Mutating a helical minibinder against a DUF488 domain-containing protein

The target was a DUF488 domain-containing protein, and the sequence used may represent just one domain of it. Its binding site combined an apolar patch, where strands meet a helix, with neighbouring loops rich in proline and charged residues.

Target sequence: MGIRIVRLGSERSPDEGPRIGTVRRPPRGVPRTEFARQNWYDLWYPNLAPSVETMKLGQQAGDAAKWQIFAKRFLAEMRQPDAARTIALLATLSHHANFSLGCYCQDESRCHRSILRTLLKDCQASILS

The starting binder had 63 residues, forming an N-terminal loop and two helices: QPHSFSMNPAGVILEVRLRAAAWELRRAGRDEERADELEEMADELNEDAMDEAFARYYYGEDQ

The two are predicted to dock like this:
């Protein structure tokens, strides 16, 4: 049992479980009724996504220094009580259920899902991929 | 967000648990009716929050 960190829209693993969209915006041009069928997500949880302001920094991050600024801002946002509690609870749940979470970016190393991976690991989550 | 009580930590954990249980039933190829029930319960938890968020995003902001 465990968590997969995925790119939203990617093919599902056979035992992936429900997919959490940790994003603030829906996929462009997709009716809400198609989100699950087209492998975007099964539930939406924006509280683990960067704020709009922080997301703009990540979209404009062309080098390592700008990425570090984004990551520092996002880490501060994830320290807020509700986000921190959700991360801790998901980490515990990962030992008793299969589920996934992710974001749209193709490259995980340039997406907040890479930071969520680290935060979940720090909370002793079972991370499968 | 002031309207994210269903998005609070307990609410999202319950939704994930319900959907994960339904997923396991379907993957095992049994209890489709039970899996449908669990998904309906999870949909009810999520429905108001999603509708509110998408109304703000798509339909303008009568706020």
């Amino acid at each position: 049992m465990g968590i997969r960190i995925v790119r939203l829209g990617s093919e599902r693993s056979p035992d992936e479980g429900p997919r959490i969209g940790t994003v603030r915006r829906p996929p462009r041009g997709v009716p809400r009724t198609e989100f699950a069928r087209q492998n975007w997500y099964d539930l939406w949880y924006p509280n683990l996504a960067p704020s709009v302001e922080t997301m703009k920094l990540g979209q404009q991050a062309g080098d390592a220094a700008k990425w570090q600024i984004f990551a520092k801002r996002f880490l501060a946002e994830m320290r807020q009580p509700d986000a921190a509690r959700t991360i801790a609870l998901l980490a515990t749940l990962s030992h008793h259920a299969n589920f996934s979470l992710g974001c749209y970016c193709q490259d995980e190393s340039r997406c907040h899902r890479s930071i969520l991976r680290t935060l979940l690991k720090d909370c002793q989550a079972s991370i499968l991929s | 967000q002031p309207h994210s009580f269903s998005m609070n930590p307990a609410g999202v954990i319950l939704e994930v648990r319900l959907r994960a249980a339904a997923w396991e039933l379907r993957r095992a190829g049994r209890d489709e009716e039970r899996a449908d029930e669990l998904e309906e319960m999870a949909d009810e938890l999520n429905e108001d929050a999603m509708d509110e968020a998408f109304a703000r995003y798509y339909y303008g902001e009568d706020q």

Helix 1 lay across the target's Pro18, Ile20, Leu43, Leu93 and Phe99. The binder's N-terminal loop ran along target residues Trp44 to Pro46, and helix 2 reached the target's Pro26, Arg32 and Trp44. All structures and effects on binding described here were computed, not measured. Each variant was built from and compared with the best design so far, called the reference.

The first variant combined N8Q, E15R, W23M and E47D, for a large predicted loss. It could not be placed reliably on the target. In the reference, the binder's Glu15 had lain against the target's Leu43, and Trp23 against the target's Arg12 and Gly17. Giving up that flat ring may have mattered, but no single mutation could be blamed.

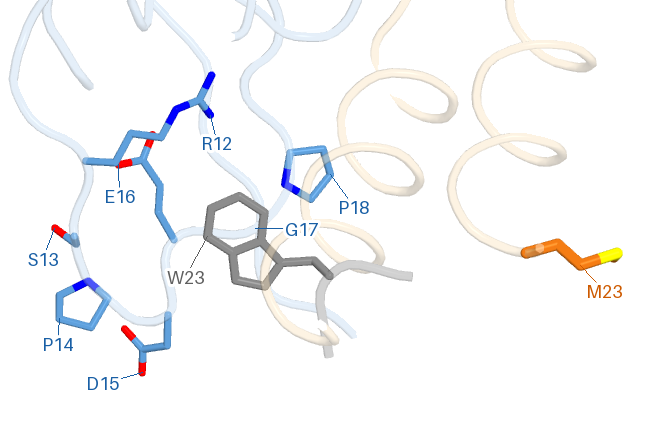
W23M near target Arg12, Gly17 and Pro18, with the variant laid onto the earlier pose, the old side chain gray, the new one orange and target residues blue. The close-ups each come from a single predicted structure, whose polar contacts are dashed; a bond that most other predictions lack is treated as absent in the text.

With M7I, in the binder's N-terminal loop, the modelled interface deteriorated. Methionine had touched the target's Trp44 and Pro46. Isoleucine kept Pro46 and the backbone hydrogen bond to Tyr45, and added another to the target's Asn47, but it left Trp44. The shorter, branched side chain probably could not reach the indole.

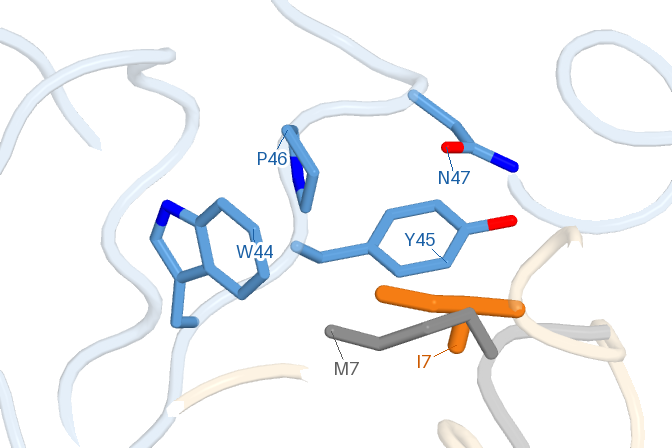
M7I beside target Trp44, Tyr45, Pro46 and Asn47.

N8F, R27Y, E47L and F54V together brought a large predicted loss, with no dependable pose. The first three positions had only grazed the target, whereas Phe54, on helix 2, had nestled among the target's Pro26, Arg32 and Phe35. Shrinking it to valine was a plausible cause, though never tested alone.

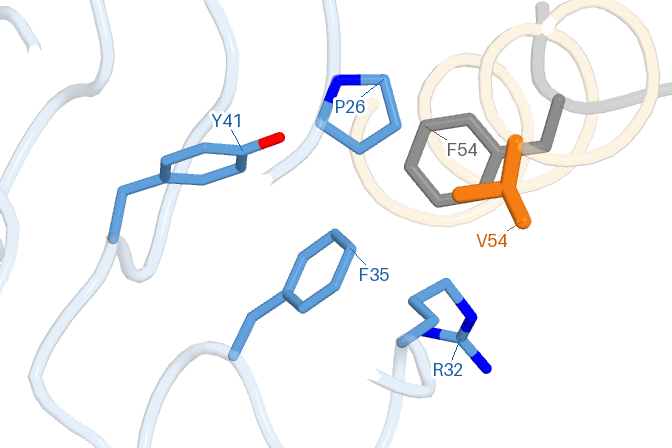
F54V among target Pro26, Arg32, Phe35 and Tyr41.

When V12F, V16L, R19K and W23F were made along helix 1, the modelled interface improved. Val12 had reached only the target's Tyr45, but Phe12 extended to Ile20, Leu43, Thr86 and Leu90 as well. Leu16 added the target's Leu43 to valine's contacts with Ile20, Leu93 and Phe99. Lys19 kept the target's Pro18 and gained Asp42 and Leu43, while Phe23 traded the target's Arg12 for Pro18 and Asp42. Fuller coverage of the apolar patch was the likely benefit, although the credit belonged to the set. This variant became the reference.

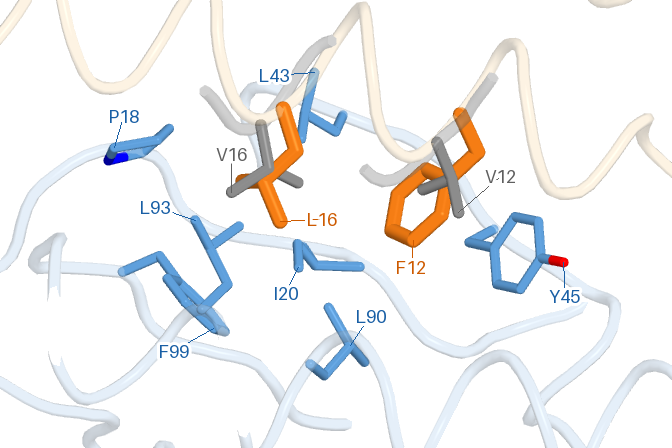
V16L and V12F against target Ile20, Leu43, Tyr45, Leu90, Leu93 and Phe99.

F5R left the modelled interface essentially unchanged. Phenylalanine in this binder loop position had rested on the target's Trp44, while arginine merely brushed the target's Asn47. The backbone hydrogen bond from binder Met7 to target Tyr45, lost in the previous step, returned and may have compensated. The mutation was not kept.

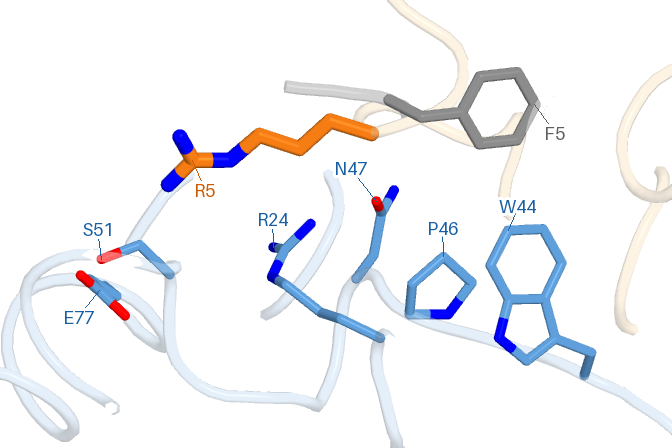
F5R near target Arg24, Trp44, Pro46 and Asn47.

A large predicted loss followed Q1N, F12L, R27Y and Y58F, and no convincing complex formed. The binder's Gln1 had had no stable partner, Arg27 had touched the target's Asp15, and Tyr58 the target's Pro26. Leucine at position 12 may have underfilled the space phenylalanine occupied, but losing the arginine beside an aspartate could also have contributed.

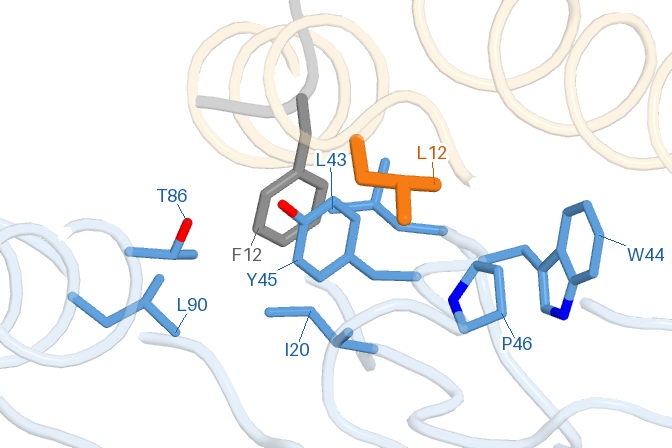
F12L near target Ile20, Leu43, Tyr45 and Leu90, with the variant laid onto the earlier pose.

S6A made no appreciable difference to the prediction and was not retained. The binder's serine had hydrogen-bonded to the target's Asn47, which alanine only grazed. That bond was apparently worth little, as is common where water can replace a polar partner.

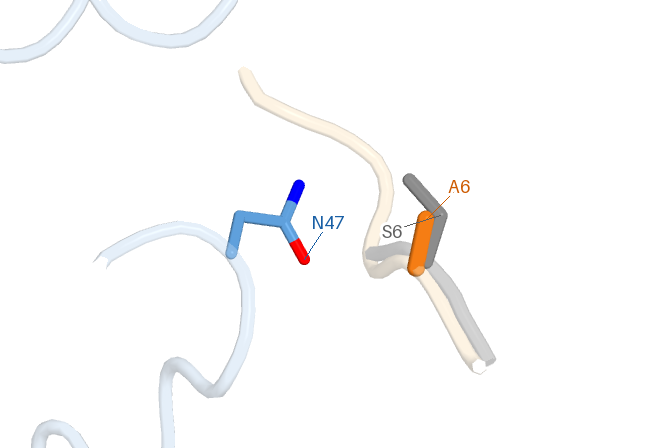
S6A next to target Asn47.

The combination of R17Y, K19I, F23V and R27V caused a large predicted loss and left the binder's position uncertain. On helix 1, Arg17 had contacted the target's Leu93, while Lys19, Phe23 and Arg27 had covered the target's Asp15, Gly17, Pro18 and Asp42. The set removed positive charge near those aspartates and introduced β-branched residues, which suit helices poorly. Either effect might have been responsible.

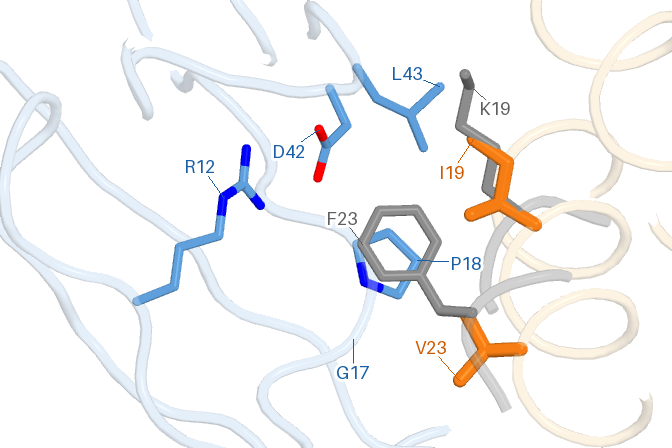
K19I and F23V facing target Gly17, Pro18, Asp42 and Leu43.

E15I, on helix 1, gave a predicted gain. Both side chains contacted the target's Leu43, so the likely difference was chemical: isoleucine offered that leucine a hydrocarbon surface without bringing a carboxylate alongside it. Nearby, binder Met7 regained its backbone hydrogen bond to target Tyr45, and binder Pro9 its contacts with target Arg85 and Thr86. The mutation was carried into the reference.

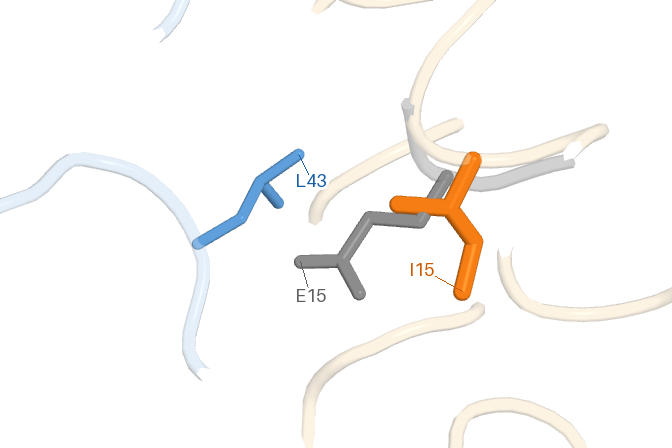
E15I beside target Leu43.

For S4E, the prediction stayed about level. Neither serine nor glutamate made a lasting contact with the target from this part of the binder's loop, and the reference stayed as it was.

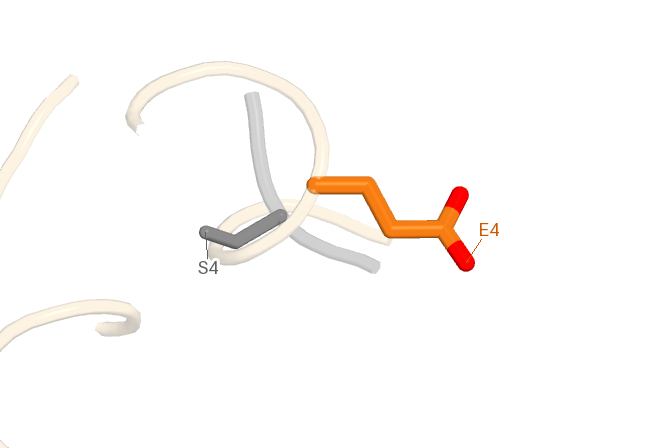
S4E, with no target residue close enough to be drawn.

The modelled interface deteriorated with F23Y, R30E, R56A and Y57F. The binder's Tyr23 kept the ring contacts with the target's Gly17 and Pro18 and hydrogen-bonded to Asp42. Phe57 met the target's Arg25 and Pro26 just as tyrosine had, and binder positions 30 and 56 had no steady partners before or after. These contacts did not explain the loss.

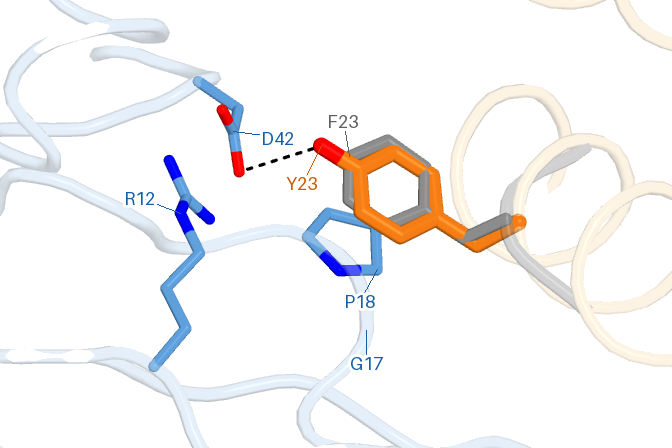
F23Y near target Arg12, Gly17, Pro18 and Asp42.

E33A, on helix 2, was neutral in the prediction. Neither side chain engaged the target, so there was little to win or lose directly, and the glutamate was retained.

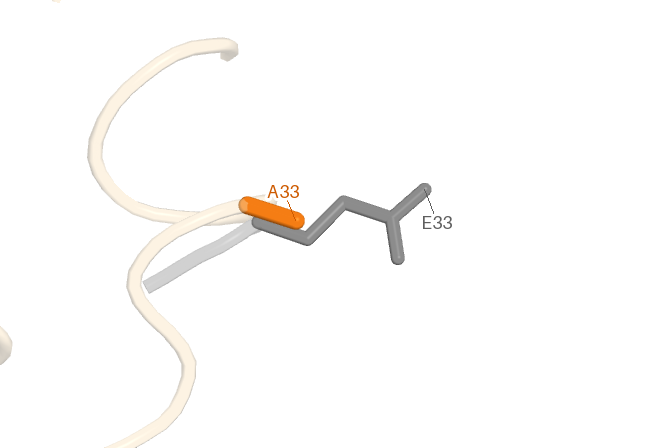
E33A, with no target residue within drawing range.

S4E, F5M, S6Q and A21E together produced a predicted gain. The pose shifted, and the binder's N-terminal loop, whose positions 4 to 6 had been largely free, settled onto the target. Glu4 formed a salt bridge with the target's Arg24, lay against Ser51 and Val52, and hydrogen-bonded to the Val52 backbone. Met5 made a backbone hydrogen bond to the same arginine and touched the target's Trp44, while Gln6 met the target's Asn47. Binder position 21 remained out of contact. This apparently outweighed losing the hydrogen bond from binder Met7 to target Tyr45, along with some Pro9 contacts. Since S4E alone had been neutral, the glutamate seemed to need the accompanying mutations. All four entered the reference.

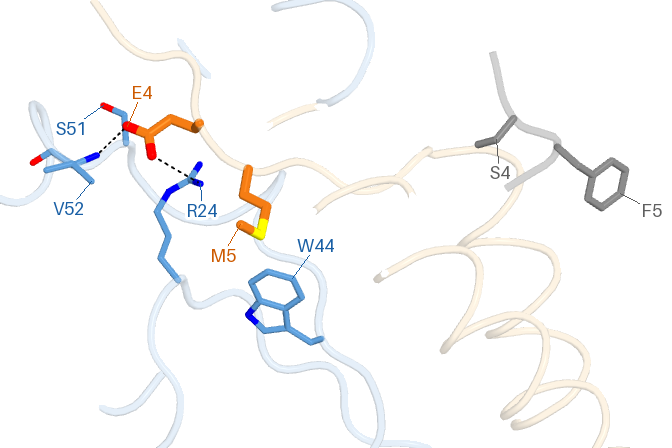
S4E and F5M with target Arg24, Trp44, Ser51 and Val52, the old binder laid onto the new pose.

A20H, on helix 1, led to a predicted loss. Alanine had sat against the target's Pro18. Histidine kept that contact, reached the target's Ala97 and Asn98, and hydrogen-bonded to the Asn98 backbone, but binder Phe23 lost touch with target Asp42. The larger ring may have nudged the helix out of place, at a cost the added contacts did not repay.

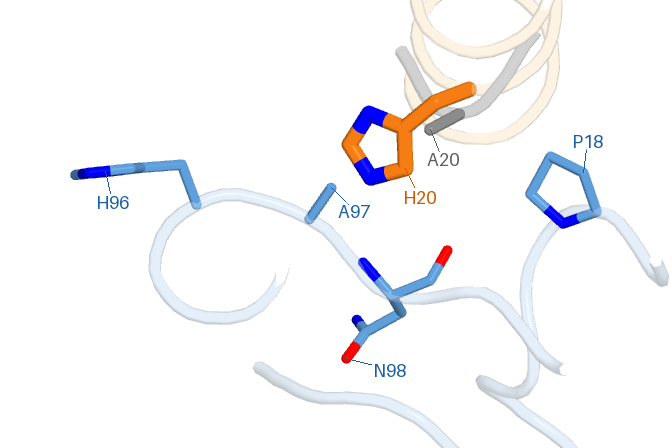
A20H among target Pro18, His96, Ala97 and Asn98.

With Q6K, I15W, L16M and E24Y, the modelled interface deteriorated sharply. Met16 kept leucine's partners, but Trp15 hardly reached the target's Leu43, Lys6 only skimmed the target's Asn47, and Tyr24 lost glutamate's faint contact with the target's Asn98. The salt bridge and hydrogen bonds anchoring binder Glu4 and Met5 also disappeared. Release of that loop probably contributed, though its trigger was not isolated.

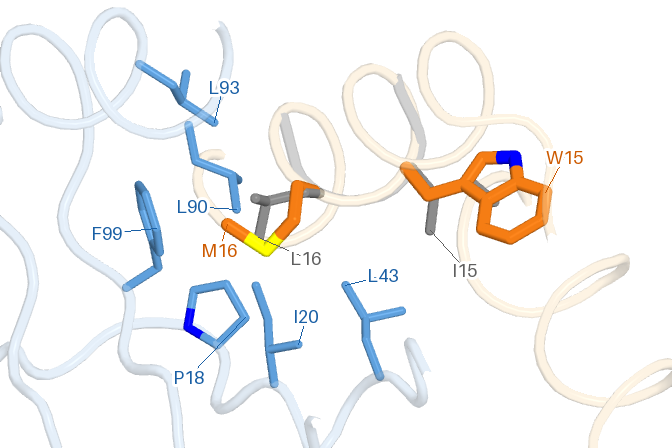
L16M and I15W near target Pro18, Ile20, Leu43, Leu93 and Phe99.

E4A, I13Y, L16T and R17S amounted to a predicted loss. Alanine gave up all of Glu4's contacts, including the salt bridge to the target's Arg24, and the smaller, polar Thr16 no longer reached the target's Pro18 or Ile20. Tyr13 exchanged the target's Leu90 for Leu93, which Ser17 still touched as arginine had. Both the loop anchor and the apolar packing were thinned, and either could have accounted for the result.

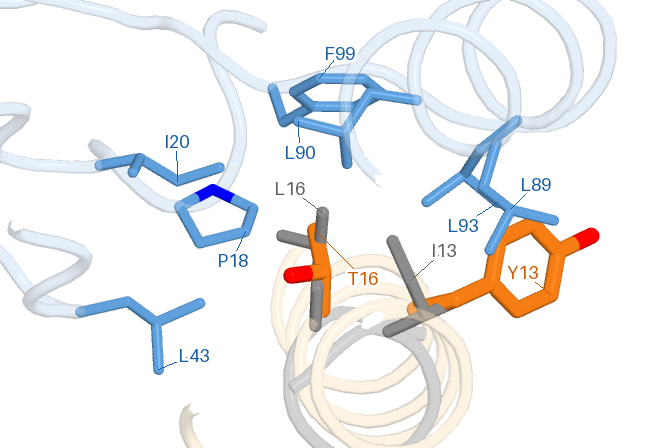
L16T and I13Y facing target Pro18, Ile20, Leu89, Leu90 and Leu93.

L16F on its own made the modelled interface deteriorate. Phenylalanine retained the target's Ile20, Leu43, Leu93 and Phe99 but lost Pro18. Its binder neighbours Ile13, Ile15 and Arg17 came away from the target's Leu90, Leu43 and Leu93, respectively, despite new contacts on helix 2. The rigid ring seemed too bulky, propping helix 1 off the patch.

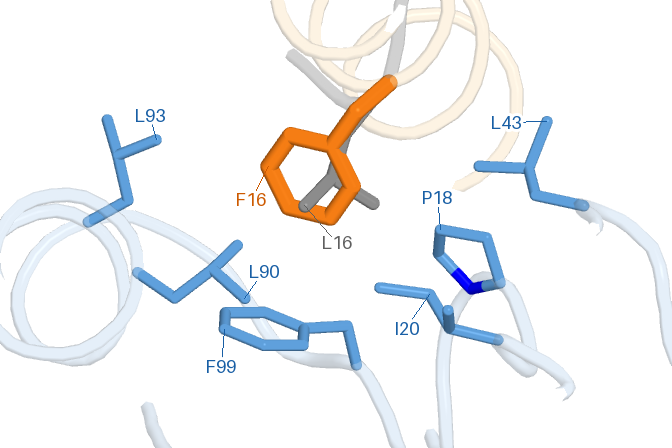
L16F against target Pro18, Ile20, Leu43, Leu93 and Phe99.

On helix 2, E47W resulted in a predicted loss. Glutamate had formed a salt bridge with the target's Arg32, and tryptophan could lie against the arginine but not balance its charge. The distant bridge from binder Glu4 to target Arg24 broke too, so the cost may not have been purely local.

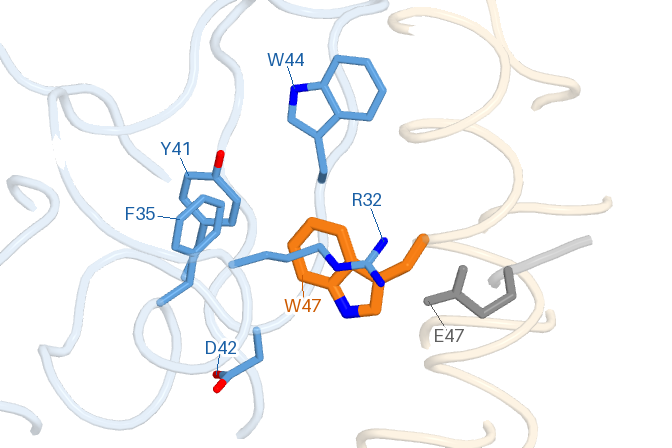
E47W near target Arg32, Phe35, Tyr41 and Trp44.

M7E, A10S, L16F and E47D came with a large predicted loss. Glu7 kept the backbone hydrogen bond to the target's Asn47 but none of methionine's packing against Trp44, Tyr45 and Pro46. The shorter Asp47 scarcely reached the target's Arg32, which paired with binder Asp51 instead. Phe16 again missed the target's Pro18, and binder position 10 stayed out of contact. The pose shifted, and binder Glu4 left target Arg24. L16F had been unfavorable alone, and the other mutations probably compounded it.

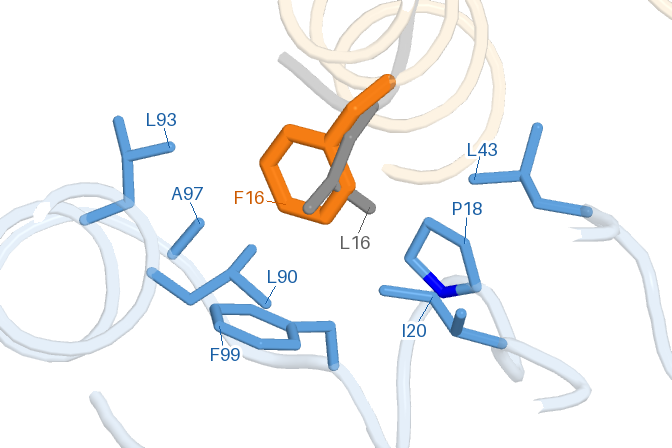
L16F among target Pro18, Ile20, Leu43, Leu90, Leu93 and Phe99.

The best design overall carried S4E, F5M, S6Q, V12F, E15I, V16L, R19K, A21E and W23F. It showed a large predicted gain over the start, with a confidently modelled interface.

Final sequence: QPHEMQMNPAGFILILRLKAEAFELRRAGRDEERADELEEMADELNEDAMDEAFARYYYGEDQ

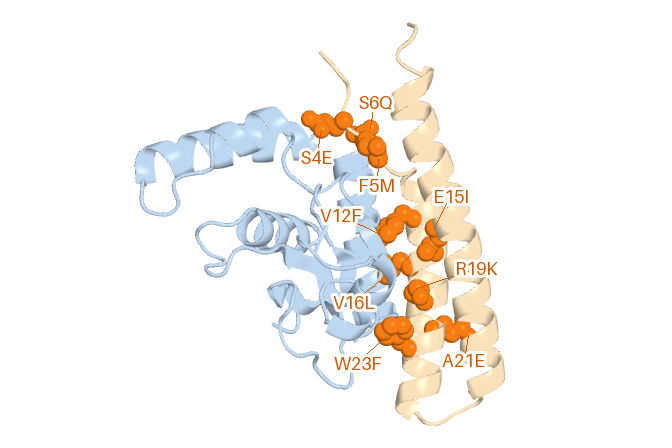
The final complex, with the target pale blue, the binder pale orange and side chains that differ from the start as orange spheres.

The predictions favored a binder that fitted the target's apolar patch closely from helix 1: phenylalanine at position 12 against Ile20, Leu43 and Tyr45, leucine at 16 reaching Leu93 and Phe99, and isoleucine at 13 and 15 against the surrounding leucines. Around the target's Pro18 they favored a small alanine at 20, flanked by Lys19 and Phe23. In the binder's loop, they favored a long, flexible methionine at 7 across the target's Trp44 to Pro46, and Glu4, accompanied by Met5 and Gln6, paired with the target's Arg24. Glutamate at binder position 47 suited the target's Arg32. Of these choices, only those at 7, 15, 16, 20 and 47 were supported by single mutations, so the rest were less certain. The predictions argued against rings at 16 or 20, a short branched side chain at 7, glutamate at 15, and trading the charge at 47 for bulk, even where a mutation added contacts.